# Mutations in a minibinder against a Lactobacillus S-layer protein

An arginine stood out among the leucines and small polar residues of the target site, offering a positive charge on a loop beside a largely hydrophobic patch. The target was the S-layer protein C-terminal domain-containing protein of Lactobacillus equicursoris, and the sequence used may represent a single domain.

Target sequence: MNLSRKIFSQKIKPRQLAKLACGLGLLAGIGACGAKAASADDETYYKTAMVNSYVYDQTGNRLKVKKITAGKAVLCHSNLIYVNDKPYIMIGNNKYVAYMNVVGLDVQLKHNSYIYNSKGIRRKYLGSLVKNGSVTLYGGARRLKYGGKSKYWSIGVGLYIKAANIKIPKTTVAADPTTQNQTTSSQPL

Starting 64-residue minibinder: SILEIAEKYFELMQSATPAERQRYAIELAMIFEKNGKKSPFNVANLLNKEKFLKILEQLRKESQ

The two are predicted to dock like this:
């Protein structure tokens, strides 16, 4: 039995959301970190979509609206829904985006890691990340135009590292409130 | 100014989680790169508090 699985839409931790919102306002001209949106009936904060993001309804169907481009500010609510064991965060009335695209998942590096752009070209002047350092992963592992067969995870707007260099938690609902994460999906408890 | 930006990132990094610290270091390194600053203004040096303080000292001297 899957007794370790958390019940849907259970408690989301406002401090976790607020902390992420504050960190995102300093790059790319996002002017919202110091200004809270007061229009919500719950806590709201601005975050940045770290990857291009589709908008979904509460049942997980993609809405016919313009996708949110990476780098754009997103007004987030504390409301969370799960579709096929993947979390989505509310950004408006009946509008949701993937939790992984906005909040992401903190992981550790198992190797020193180069930083690449969204086309898979190394960003040499940034230097490299160190083994055992922490990053936040966004989106999902994907191939990049010039990255060959390697898969990459976003670690921020237009910034990628090779998936082989990270220890991915194997949890079926890895993007739930983080406290229930297990190793990557498909691995038994 | 770039000095003011760097000082704000330094302050943010003092209370940040490890993942946040690395993200802030990456963001600042990108700002430095766009402003023509390369070595030693990279992620690894910004993650080391002593080296970051030396970078701030260097920026202060350049602004005078």

All structures and binding effects described here were computed, and none was measured. In the starting model, helix 2 of the binder supplied most of the interface, assisted by the following loop and helix 3. Each mutant was compared with its parent, the best design at that point.

## Y to H at position 24

Binder Y24, in helix 2, rested against target G23. Replacing it with histidine left predicted binding about the same, and the parent was retained. H24 had no stable partner, but the binder shifted and its R23 formed a hydrogen bond to target T136, possibly offsetting the lost packing.

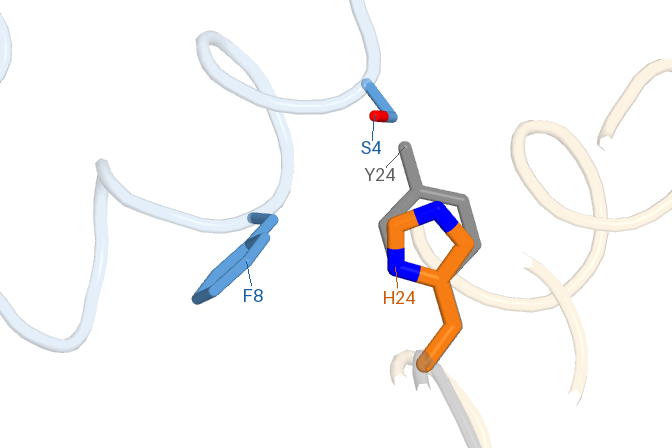
Y to H at position 24, with the old binder overlaid on the new pose, the old side chain gray, the new one orange, and target S4 and F8 blue. Only one of the repeated predictions is pictured each time, with dashes for its possible hydrogen bonds; the description keeps to bonds found in a majority of the models.

## E to Y at position 27

Binder E27, also in helix 2, made no consistent contact with the target. Tyrosine here was computed to be unfavorable and was discarded. The ring only grazed target M50, while the pose moved and binder R23 again bonded to target T136. The added bulk apparently gained too little packing to justify the rearrangement.

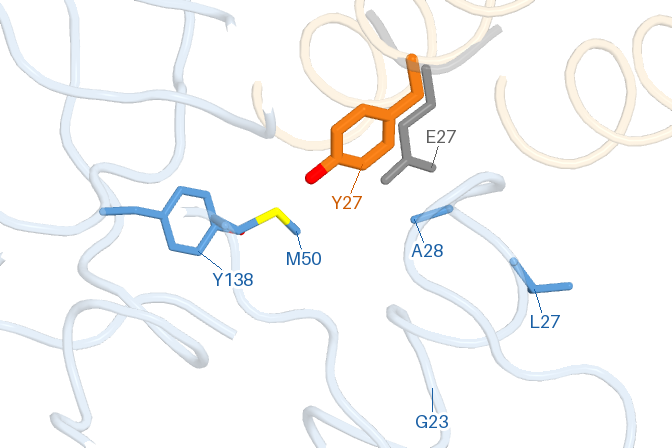
E to Y at position 27, with target G23, L27, A28, M50 and Y138.

## Y to F at position 24

Phenylalanine removed the hydroxyl from binder Y24, the neighbor of target G23. The mutation was predicted to be roughly neutral, so the parent stood. F24 lay against target L24 instead. Together with the histidine mutant, this suggested that the interface had no particular need for tyrosine here.

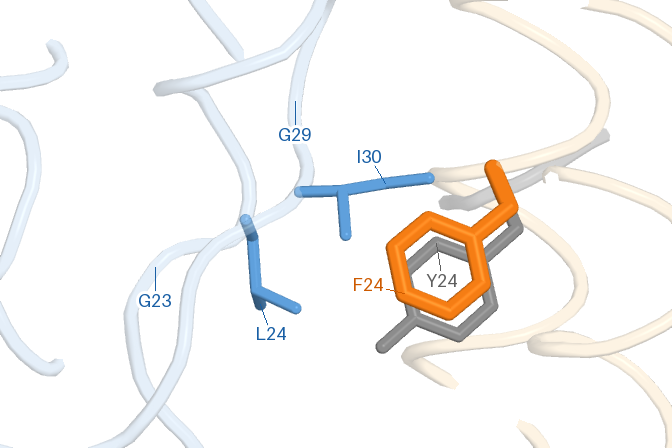
Y to F at position 24, with target G23, L24, G29 and I30.

## K to Y at position 38

In the binder loop after helix 2, K38 leaned on target Y125. With tyrosine in its place the modelled interface improved, and this mutant became the parent. Y38 kept the same partner. An aromatic ring may have suited that tyrosine better than a flexible lysine did, although the contacts alone did not explain the gain.

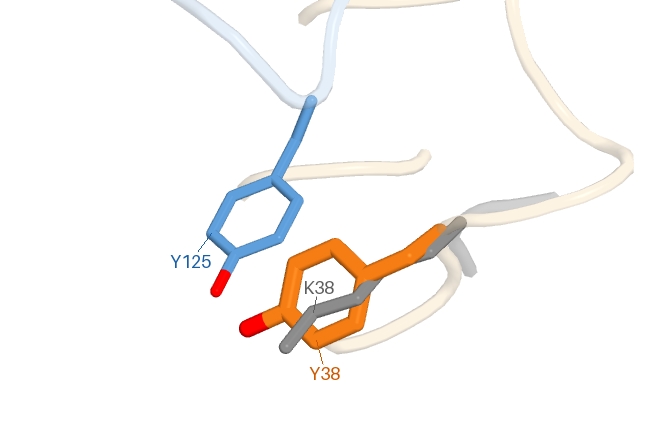
K to Y at position 38, with target Y125.

## A to L at position 44

Binder A44, in helix 3, made only glancing contact with target S128. The leucine mutant was a poorer predicted binder and was not kept. L44 brushed target S128 and V130, and the pose shifted. A branched hydrophobic side chain probably found little room for burial along this loop.

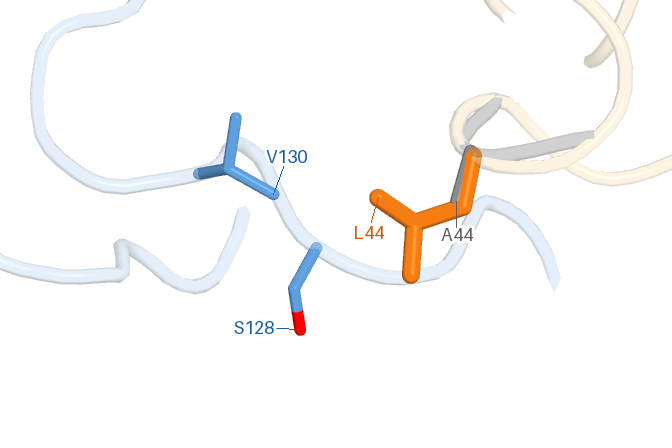
A to L at position 44, with the old binder overlaid on the new pose and target S128 and V130 shown.

## A to Q at position 44

The same alanine, at the fringe of target S128, was next changed to glutamine. The result was a predicted gain, carried forward alongside Y38. Q44 settled against target G127 and hydrogen-bonded to the backbone of S128, while binder N42 also reached G127. Exposed loop backbone offers partners for an amide, which may explain why glutamine suited the site better than leucine.

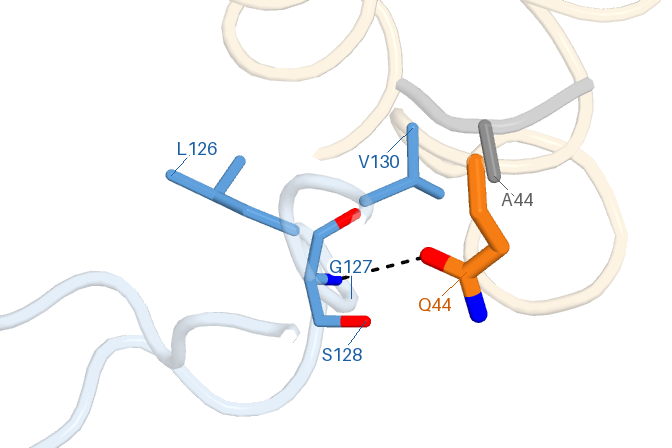
A to Q at position 44, with target L126, G127, S128 and V130.

## M to Y at position 30

Binder M30, in helix 2, nestled against target L126 and L159. Mutation to tyrosine caused a large predicted loss, and methionine stayed. In a shifted pose, Y30 contacted target R123 and L126 but not L159. The rigid, hydroxyl-bearing ring presumably could not follow the leucine surface as flexible methionine had.

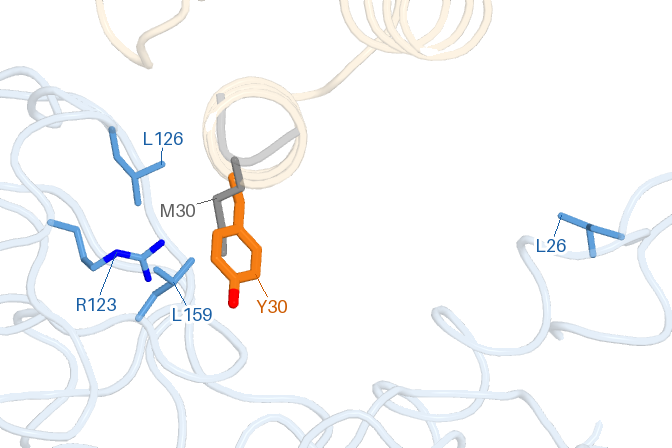
M to Y at position 30, with target L26, R123, L126 and L159.

## Q to N at position 44

Asparagine shortened binder Q44, which had contacted target G127 and the S128 backbone, by one methylene. The modelled interface deteriorated sharply, and the parent was kept. N44 hydrogen-bonded to both the backbone and side chain of target S128, but neither it nor binder N42 lay against target G127. Glutamine's reach and packing therefore seemed to matter more than additional hydrogen bonding.

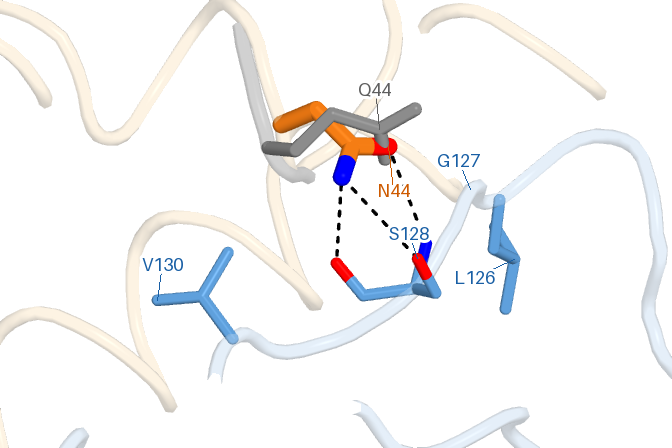
Q to N at position 44, with target L126, G127, S128 and V130.

## Q to R at position 22

Binder Q22, in helix 2, touched target L129, G133, S134 and V135 and hydrogen-bonded to the S134 backbone. Arginine was computed to be strongly unfavorable and was rejected. R22 retained only target L129 and V135, the pose moved, and binder A19 lost target S134 and V135. The longer, charged side chain may have pushed this end of the helix away.

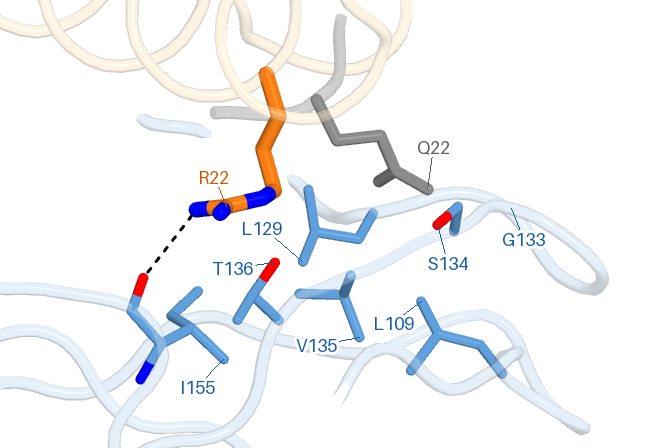
Q to R at position 22, with target L109, L129, G133, S134, V135, T136 and I155.

## M to F at position 30

Phenylalanine replaced binder M30 at its contact with target L126 and L159. This mutant was a far poorer predicted binder and was set aside. F30 touched only target R123, and as the pose shifted, binder A19 lost target V135 and binder V43 lost target L126. Since both aromatics fared badly, ring shape was a likelier cause than tyrosine's hydroxyl.

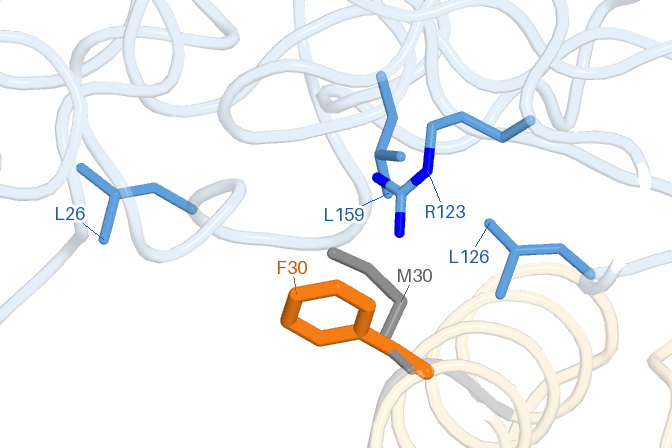
M to F at position 30, with target L26, R123, L126 and L159.

## Q to R at position 44

Binder Q44, which engaged target G127 and S128, was changed to arginine. A large predicted loss followed, so glutamine remained. R44 lay against target V130 instead. Although binder E27 picked up target L24, binder N42 and V43 lost their packing against target G127 and L126, respectively. Arginine was probably too long to keep helix 3 seated.

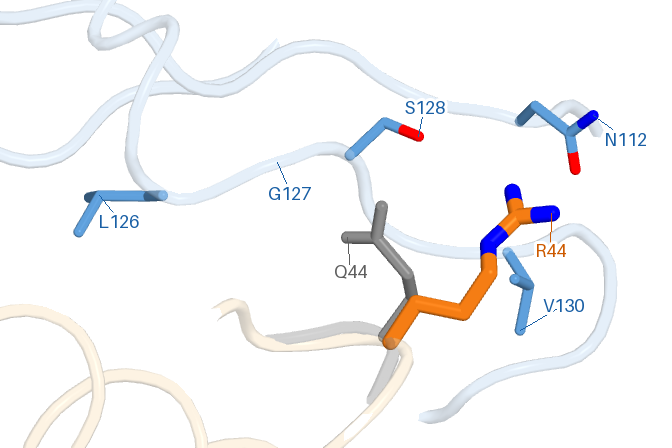
Q to R at position 44, with target N112, L126, G127, S128 and V130.

## E to Y at position 27, alongside Y38 and Q44

Binder E27 still lacked a stable partner when tyrosine was introduced into the updated parent. The modelled interface deteriorated, and the mutation was dropped. Y27 now reached target L159 and binder Q44 gained packing against target S128, but binder N42 lost target G127. In both backgrounds, accommodating the ring seemed to disturb the fit elsewhere.

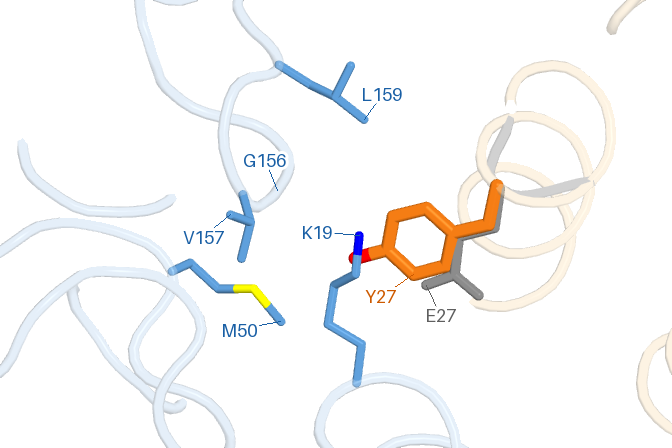
E to Y at position 27, with the old binder overlaid on the new pose and target K19, M50, G156, V157 and L159 shown.

## Q to A at position 22

Alanine truncated binder Q22, which had touched target L129 and G133 through V135 and bonded to the S134 backbone. The mutant was a far better predicted binder and became the parent. A22 contacted only target V135, while binder V43 gained target L129 and binder N42 lost target G127. Read with the arginine result, this suggested a crowded position where a small side chain let the binder settle more favorably.

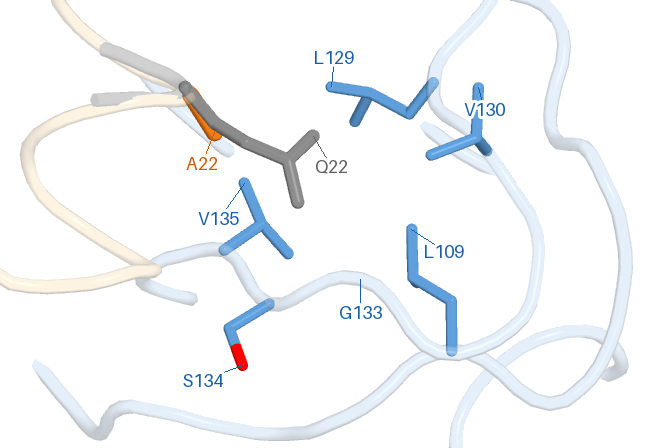
Q to A at position 22, with target L109, L129, V130, G133, S134 and V135.

## Y to K at position 38

Binder Y38, resting on target Y125, was reverted to lysine. Predicted binding was essentially unchanged, and the parent kept its tyrosine. K38 met the same target ring, presumably through its aliphatic stem. The earlier advantage of tyrosine thus appeared to depend on the surrounding sequence.

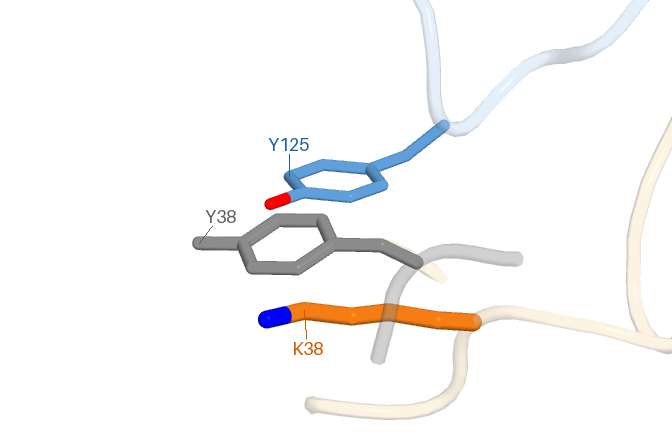
Y to K at position 38, with target Y125.

## E to A at position 33

Binder E33, in helix 2, formed a salt bridge with target R123 and lay against Y125 and L126. Alanine was computed to be unfavorable and was not adopted. A33 had no lasting contact. Binder I26 gained target L159, but binder A22 and V43 lost target V135 and L129, respectively. Glutamate probably anchored the helix, though this mutation could not separate charge from packing.

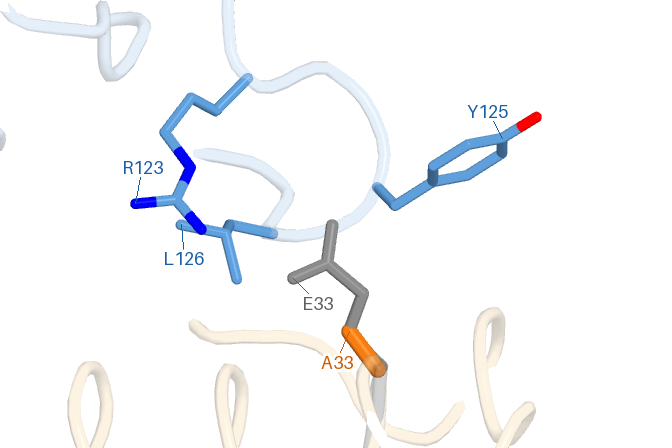
E to A at position 33, with target R123, Y125 and L126.

## The design with A22, Y38 and Q44

The best design combined Q to A at position 22, K to Y at position 38 and A to Q at position 44. It was a far better predicted binder than the starting design, and its interface was modelled with confidence.

Final sequence: SILEIAEKYFELMQSATPAERARYAIELAMIFEKNGKYSPFNVQNLLNKEKFLKILEQLRKESQ

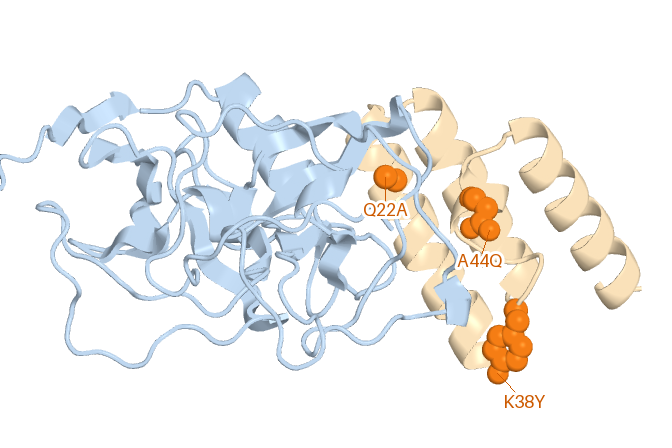
The final complex, with the target pale blue, the binder pale orange and the mutated side chains as orange spheres.

In the final model, helix 2 carried much of the interface. Binder A19 and A22 covered the target strand around V135, I26 met target I115 and L129, M30 met target L126 and L159, and E33 paired with target R123. In helix 3, binder V43 and Q44 made backbone-to-backbone hydrogen bonds with target L126 and S128, respectively. Binder I5, Y9, R23 and E27 engaged the target stretch from G23 to L27.

The predictions favored a small side chain at binder position 22, flexible hydrophobic methionine at 30, glutamate at 33 and a neutral amide of glutamine's length at 44. Position 24 tolerated other rings, and position 38 accepted tyrosine or lysine in the final background. They argued against aromatics at 30, tyrosine at 27, arginine at 22, truncation at 33, and leucine, asparagine or arginine at 44. Overall, they favored side chains that fitted the available space, even at the cost of a hydrogen bond.